Designing a minibinder against LivF

LivF is the ATP-binding protein of a high-affinity branched-chain amino acid transporter, here from Pseudomonadota. The site consists mainly of its strands at residues 99–103 and 114–120, together with nearby helices and loops. All the structures and outcomes below come from computation, and none has been measured.

The target sequence, possibly a single domain of the protein: MFGPLSVQDNLLLGGYTRAERRAQRLDEMYALFPVLGEKRLLAAGTLSGGQQQMLAIARALMCEPRMLLLDEPSMGLAPLLVKEIFGVIARLKSRGIPILLVEQNAHAALSVADRGYVLETGAIALGGPAAQLLGDERVKAAYLGL

The starting binder, 75 residues long: QDFLEKIKNRKFAIAIFDDDDFLEALFETFEEKGYEVKLEDDKKVVVTFSDGSKRIFEFDDDGDLIIKYVKKVNQ

Computed backbone of the complex, before any changes:
Amino acid sequence: MFGPLSVQDNLLLGGYTRAERRAQRLDEMYALFPVLGEKRLLAAGTLSGGQQQMLAIARALMCEPRMLLLDEPSMGLAPLLVKEIFGVIARLKSRGIPILLVEQNAHAALSVADRGYVLETGAIALGGPAAQLLGDERVKAAYLGL
Amino acid sequence: QDFLEKIKNRKFAIAIFDDDDFLEALFETFEEKGYEVKLEDDKKVVVTFSDGSKRIFEFDDDGDLIIKYVKKVNQ
């Protein structure tokens, strides 16, 4: 992400390998992230940390990636922005792009996932269908903080 | 920080799968990020670290992701 460049310029740079689709992808990113569209002419460095996280995700999507790796995208965000980020993730999943998501907000992540895997000291402790993990009393007590 | 470092450091790893191409997509993605990585027989993604240790991603017979850690073998 280039702080001195506008939000829109940052997005266009993310799509440089897909020049024929950049205008369409840009419109798709503004539909996914309305705040980026509202601030599209502002320097990216003036965005809040949460908005910069949204810009980073949107920029990664501009080239139509084979898979999206998300490294704690909700970390440090206010609760409303956390909900918005997971709403975007759910929409991306419905569009068929493979996503590998690392998250400490395990309940929110499992609520959007097909399958979940809970790590403990770097090894998978539990895994399976996300809905099954959400209902598992051991998972709730040990990993979801319920 | 490094994505694989996050997994190594006891973070939750929650995967959202699309189809049977997941391992190929994972291999290509790790390769783009600069990892020393191999896709073995379309069944395993093997990441090798500078200390000689490995992390192996594969699916078990039930379709669940397995992540294995292989230390250097002391021979």
């Amino acid at each position: 992400m280039f702080g001195p460049l506008s939000v829109q310029d940052n997005l266009l740079l993310g799509g440089y390998t897909r020049a024929e689709r950049r205008a369409q992808r840009l419109d798709e990113m503004y539909a996914l992230f309305p705040v980026l569209g509202e601030k599209r002419l502002l320097a990216a460095g003036t965005l809040s940390g949460g908005q910069q996280q949204m810009l980073a995700i949107a920029r990664a999507l501009m080239c139509e990636p084979r898979m999206l790796l998300l490294d704690e995208p909700s970390m440090g965000l206010a609760p409303l922005l956390v909900k918005e980020i997971f709403g975007v993730i759910a929409r991306l999943k419905s569009r068929g792009i493979p996503i590998l998501l690392v998250e400490q907000n395990a309940h929110a992540a499992l609520s959007v996932a097909d399958r979940g895997y809970v790590l403990e000291t770097g090894a998978i402790a539990l895994g399976g269908p996300a809905a099954q993990l959400l209902g598992d009393e051991r998972v709730k007590a040990a990993y979801l903080g319920l | 920080q490094d994505f694989l470092e996050k997994i190594k450091n006891r973070k939750f790893a929650i995967a959202i799968f699309d189809d049977d191409d997941f391992l190929e997509a994972l291999f290509e993605t790790f390769e783009e990020k600069g990892y020393e990585v191999k896709l073995e027989d379309d069944k395993k993604v093997v990441v090798t670290f500078s200390d000689g240790s490995k992390r192996i991603f594969e699916f078990d017979d039930d379709g669940d992701l397995i992540i294995k850690y292989v230390k250097k073998v002391n021979q």

In the starting model, the binder's first strand makes backbone hydrogen bonds to both target strands. Its first two helices lie against a largely hydrophobic patch that includes the target's Met67, Leu69 and Val102, while its fifth strand runs past the target's Tyr117 and Ile124. Mutations always refer to the binder, and each mutant is compared with the template, the best design up to that point.

The mutant I7F/I67N ranks worse than the starting design. In the template, Ile7 of the first helix touches the target's Val102, and Ile67 of the fifth strand touches the target's Ile124. The mutant cannot be placed reliably, so its contacts are unknown. A bulky ring may crowd the first spot, or a polar amide may suit the second poorly.

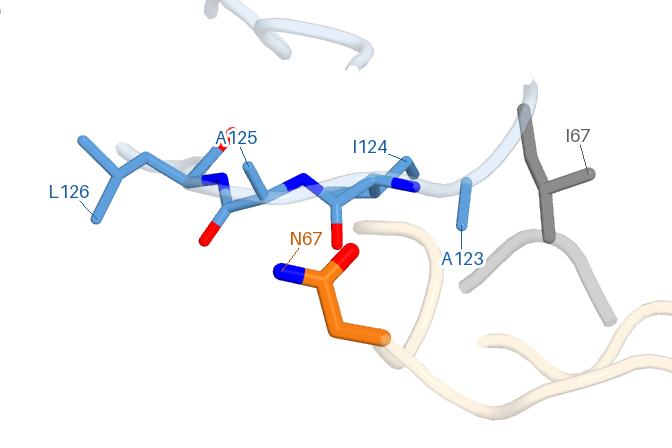
I67N near the target's Ala123, Ile124 and Leu126, overlaid on the template's pose, with the old side chain gray, the new one orange and target residues blue. In every panel, a dashed line is a polar contact in that particular model; some don't hold up in repeat predictions, and the text doesn't count them.

F12T/I14L/A15F is predicted to be advantageous and becomes the template. The binder's first strand shifts register. Phe15 takes over the backbone bond to the target's Leu101 from position 14, and its ring settles among the target's Leu101, Ala106, Ala109, Leu110 and Ala113. Leu14 now lies against the target's Leu100 and Leu119, and Thr12 pairs with the backbone of that same Leu119. The binder's unchanged Phe17 also reaches the target's Ile89 and Ile99. Better filling of this hydrophobic pocket is a plausible explanation, though the credit belongs to the mutations as a group.

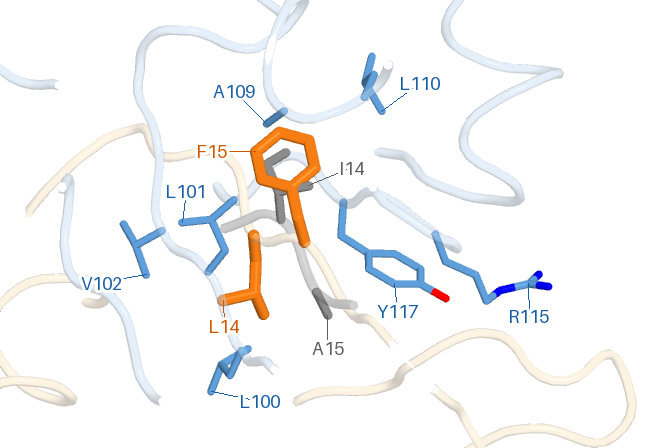
A15F and I14L among the target's Leu100, Leu101, Ala109, Leu110 and Tyr117.

F3I/I16E is expected to hurt badly, and no dependable binding mode emerges. The template's Phe3 covers the target's Leu69, Leu100 and Val102. Its Ile16 rests on the target's Tyr117 and forms backbone bonds with Asp114 and Arg115. Isoleucine offers less surface than phenylalanine, and glutamate puts a charge in a nonpolar position, so either could be responsible.

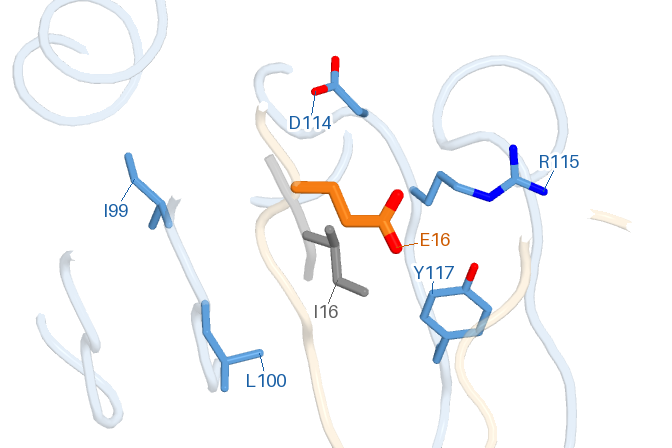
I16E overlaid on the template's pose, near the target's Asp114, Arg115 and Tyr117.

With R10H/L14N/F22E, the design ranks far worse, and its position on the target is uncertain. The template's Arg10 forms a salt bridge with the target's Glu72, which a short, mostly neutral histidine is unlikely to keep. Leu14 and Phe22 share the target's Leu100, with Phe22 also touching the target's Met67. Making both polar probably strips this surface of its hydrophobic partners.

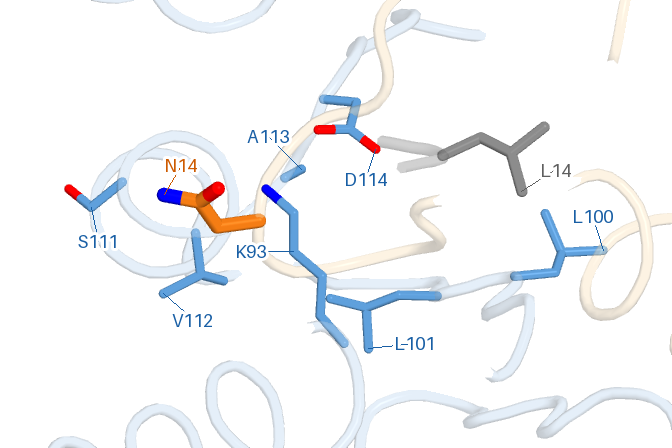
L14N overlaid on the template's pose, with the target's Leu100, Leu101 and Ala113.

K6H/T12M/L14E underperforms by a wide margin in silico, again without a trustworthy model of the complex. It gives up Lys6, which pairs with the target's Asp71 and Glu72, enlarges the strand residue Thr12, and puts a carboxylate where Leu14 meets the target's Leu100 and Leu119. Both polar replacements of Leu14 have now fared badly, which suggests a need for a hydrophobic residue, although neither was tested alone.

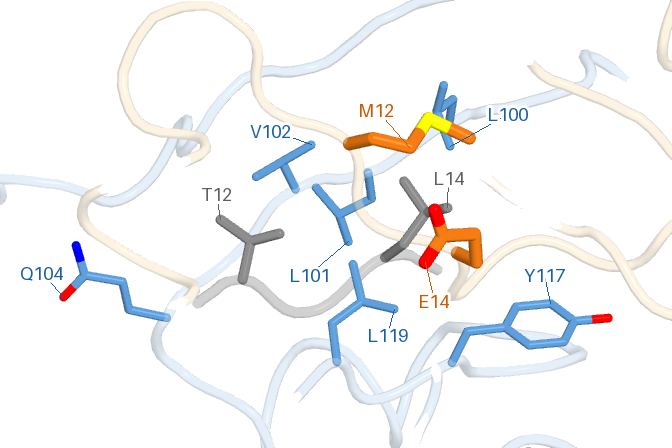
L14E and T12M with the target's Leu100, Val102, Tyr117 and Leu119.

A25Y, in the second helix, is inferior by the score. Tyrosine touches the same target residues as alanine did: Arg66, Met67 and Pro98. Meanwhile, the binder's Phe15 and Phe17 lose side-chain contact with the target's Leu101, and Ile16 loses its backbone bond to the target's Asp114. The larger ring may nudge the binder enough to loosen its central strand.

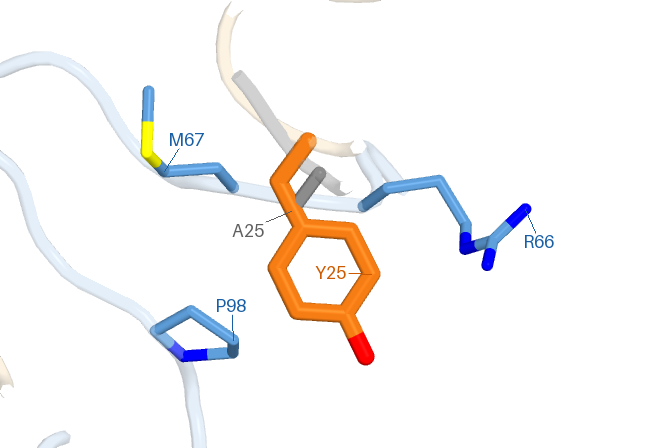
A25Y beside the target's Arg66, Met67 and Pro98.

F15Y/D64Y is predicted to be damaging. Tyr15 keeps the backbone bond to the target's Leu101 but loses the packing that phenylalanine had in the pocket, perhaps because a hydroxyl fits poorly there. On the fifth strand, Asp64 had a salt bridge to the target's Arg115 and a hydrogen bond to its Tyr117, whereas Tyr64 only grazes the target's Pro129. Both losses could contribute.

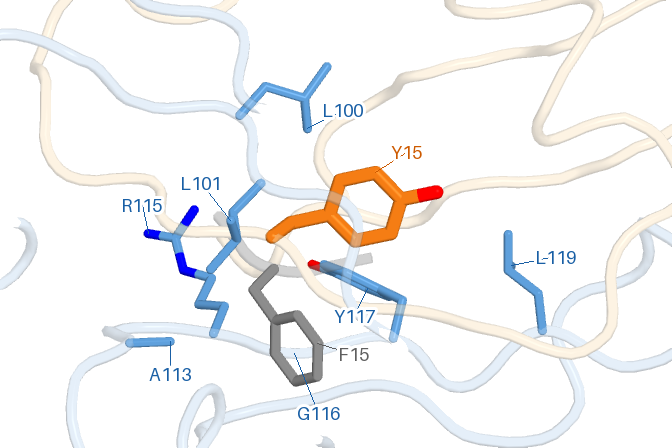
F15Y with the target's Leu101, Ala113, Gly116 and Tyr117.

D64W on its own ranks worse. Tryptophan lies on the target's Gly128 and Pro129, abandoning the aspartate's polar bonds to Arg115 and Tyr117, and the binder's neighboring Leu65 comes away from the target's Ile124. A small polar residue appears to suit this position better than a large aromatic one.

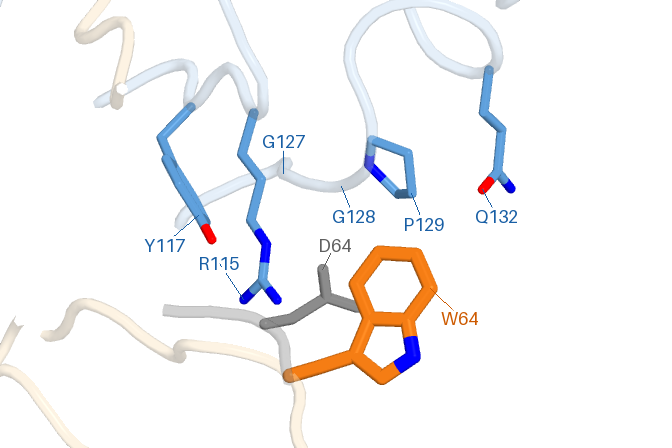
D64W near the target's Arg115, Tyr117, Gly128 and Pro129.

The combination L14I/L26M/D64Y underperforms in silico. Ile14 keeps the same target partners as leucine, and Met26, in the second helix, still touches the target's Met67. Tyr64 leans on the target's Arg115, Gly128 and Pro129 without the aspartate's polar bonds. The binder's Arg10 and Lys11 also lose their salt bridges. Position 64 is the likeliest culprit, since every aromatic tried there has come with a drop in rank.

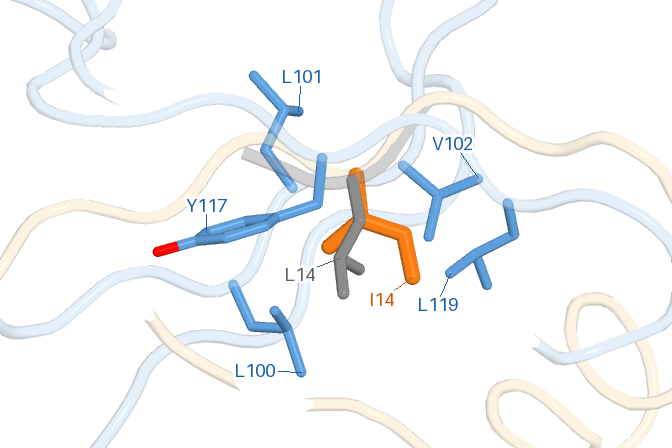
L14I with the target's Leu100, Tyr117 and Leu119.

T12V/A13K is superior by the score and is carried forward. Val12 retains threonine's backbone bond to the target's Leu119 and adds side-chain contact with Val102 and Leu119, as might be expected when a methyl replaces a hydroxyl on a nonpolar surface. Lys13 simply keeps alanine's backbone bond to the target's Glu103, so its share is unclear. The binder's Asp18 gains a salt bridge with the target's Arg115 while Asp64 loses its own, which suggests that this charge can be met from either position.

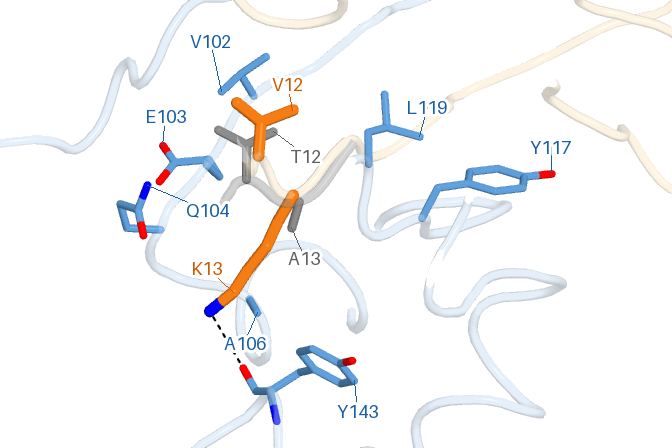
A13K and T12V near the target's Val102, Glu103 and Leu119.

V12S/F15D/I16P is expected to be very damaging and yields no credible placement. Serine removes the nonpolar group that Val12 sets against the target's Val102 and Leu119, and aspartate puts a charge where Phe15 filled the pocket. Proline lacks an amide hydrogen, so it is poorly equipped to continue Ile16's backbone pairing with the target's Asp114 and Arg115. Any of these could upset the strand.

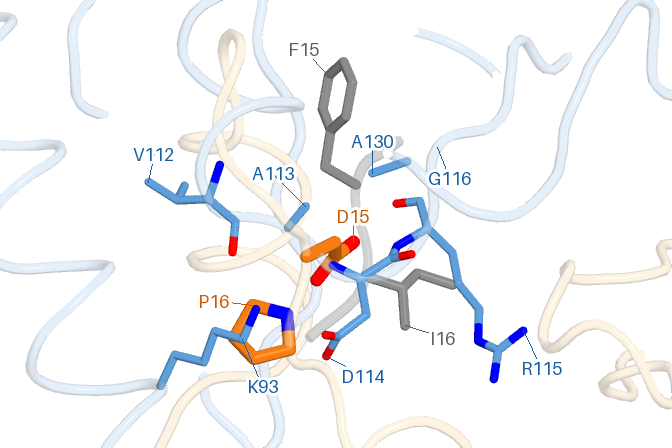
F15D and I16P overlaid on the template's pose, near the target's Ala113, Asp114, Arg115 and Gly116.

D18E/R55L/Y69N outperforms the template in silico and replaces it. Glu18, in the loop after the first strand, keeps the salt bridge to the target's Arg115 and now lies along that side chain too, though it remains close to the like-charged Asp114. On the fourth strand, Arg55 only brushed the target's Leu119 and Ile124, and Leu55 only brushes its Gly122. Tyr69 rested on the target's Thr121 and Gly122, and Asn69 adds a hydrogen bond to the Thr121 backbone. The binder's Ile7 and Arg10 gain backbone bonds to the same loop. A closer fit there may explain the gain, but no mutation is isolated.

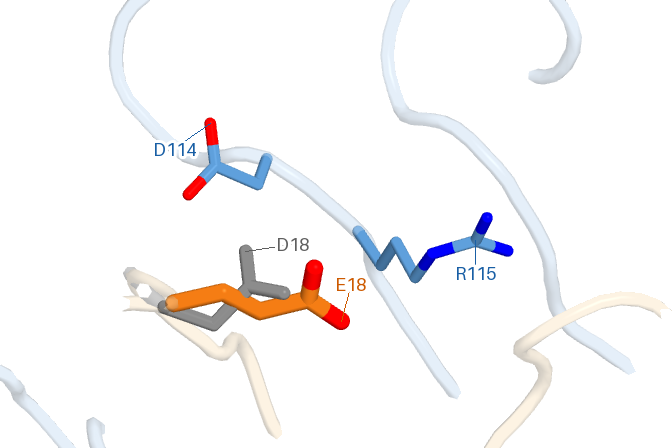
D18E beside the target's Asp114 and Arg115.

I67M ranks better and joins the template. Methionine touches the same target residues as isoleucine, namely Leu119, Gly122 and Ile124, so the local contacts do not explain the result. Its flexible chain may let the binder settle differently: the binder's Lys13 now reaches the target's Leu144, and Asp62 makes a backbone hydrogen bond to the target's Arg115.

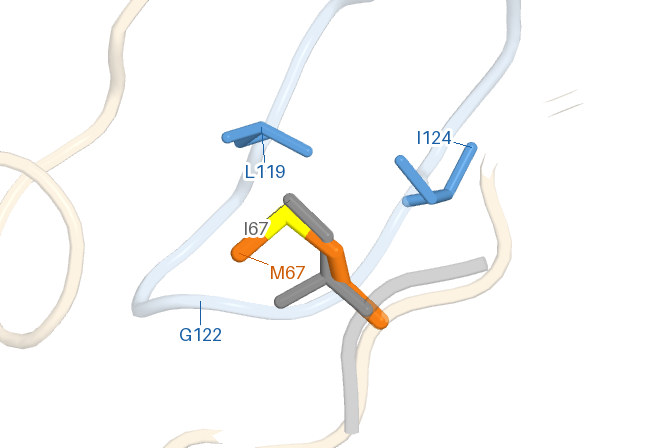
I67M against the target's Leu119, Gly122 and Ile124.

D19S/D41S is predicted to be tolerated, ranking about level with the template, which stays in place. Both positions are in loops. Ser19 touches the target's Pro98 just as aspartate did, and position 41 has no lasting contact either way. A new salt bridge from the binder's Asp21 to the target's Arg66 brings no clear benefit.

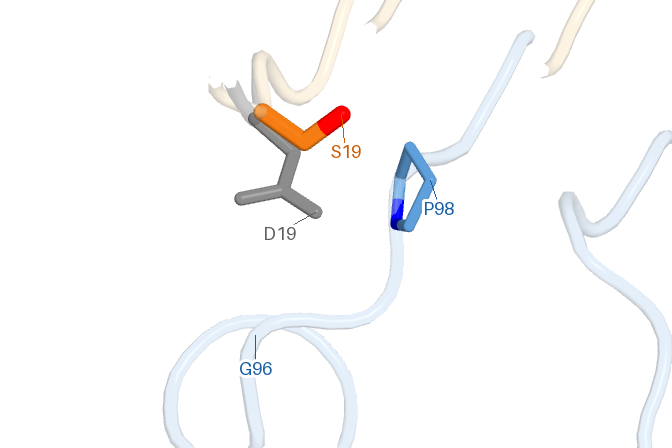
D19S near the target's Gly96 and Pro98.

F15I/F17V is far inferior by the score. Both backbone pairings survive, but the side chains cover less. Ile15 no longer reaches the target's Glu103, Ala106 or Gly116. Val17 keeps the target's Lys93 and Ile99 but loses Ile89, Leu101, Val112 and Ala113. Hydrophobic character alone seems insufficient here, and the pocket probably needs the bulk of at least one of these rings.

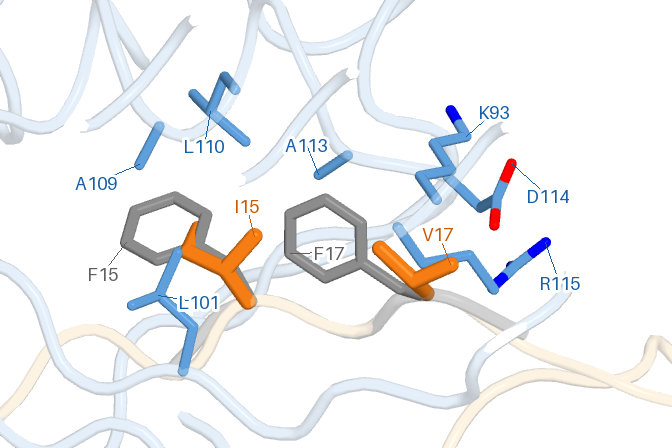
F15I and F17V among the target's Lys93, Leu101, Ala109, Leu110 and Ala113.

K43N is predicted to be neutral and is not adopted. Neither lysine nor asparagine at this third-strand position makes sustained contact with the target. The binder's Asp19 picks up a salt bridge to the target's Arg66, again with no evident effect on rank.

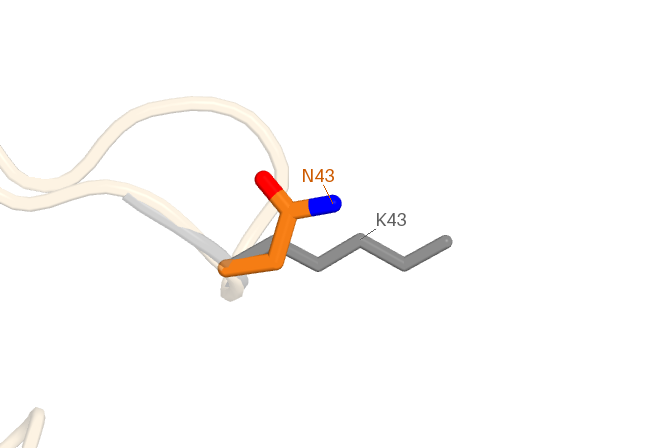
K43N, with no target residue close enough to be drawn.

The best design overall is the template that emerged with I67M. It carries F12V, A13K, I14L, A15F, D18E, R55L, I67M and Y69N, ranks far better than the start, and has a confidently predicted interface.

Its sequence: QDFLEKIKNRKVKLFIFEDDDFLEALFETFEEKGYEVKLEDDKKVVVTFSDGSKLIFEFDDDGDLIMKNVKKVNQ

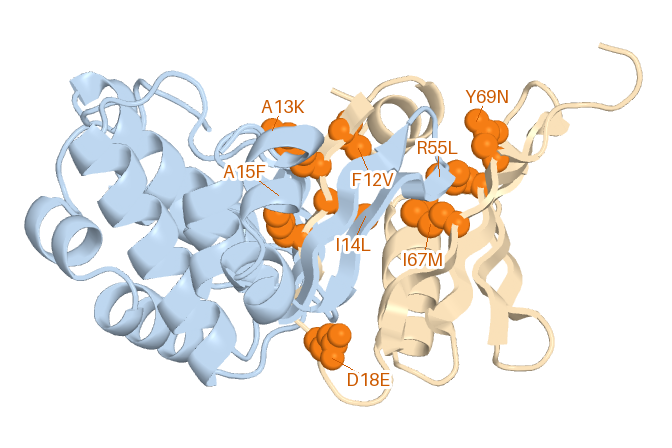
The whole final complex, with the target pale blue, the binder pale orange and side chains that differ from the start shown as orange spheres.

For this target, the predictions favor a binder strand that pairs with the backbones of both target strands and carries hydrophobic side chains on both faces. Phenylalanines at binder positions 15 and 17 fill the pocket lined by the target's Ile89, Leu101, Ala109, Leu110 and Ala113. Val12, Leu14 and Ile16 meet the target's Leu100, Val102, Tyr117 and Leu119. Around this core, the best model uses Phe3, Phe22 and a small Ala25 against the target's Met67 and Leu69 region, and a flexible, nonpolar Met67 of its own beside the target's Ile124. Polar residues finish the edges: Lys6 by the target's Asp71 and Glu72, Glu18 and Asp64 by its Arg115, and Asn69 by its Thr121.

The predictions disfavor charges, polar replacements or proline at positions 14 to 16, shrinking the two pocket phenylalanines together, and large aromatics at 25 or 64. Much of that evidence comes from combined mutations, so it is firmest for positions 25 and 64, which were tested alone. Positions 19, 41 and 43 appear to leave room for variation.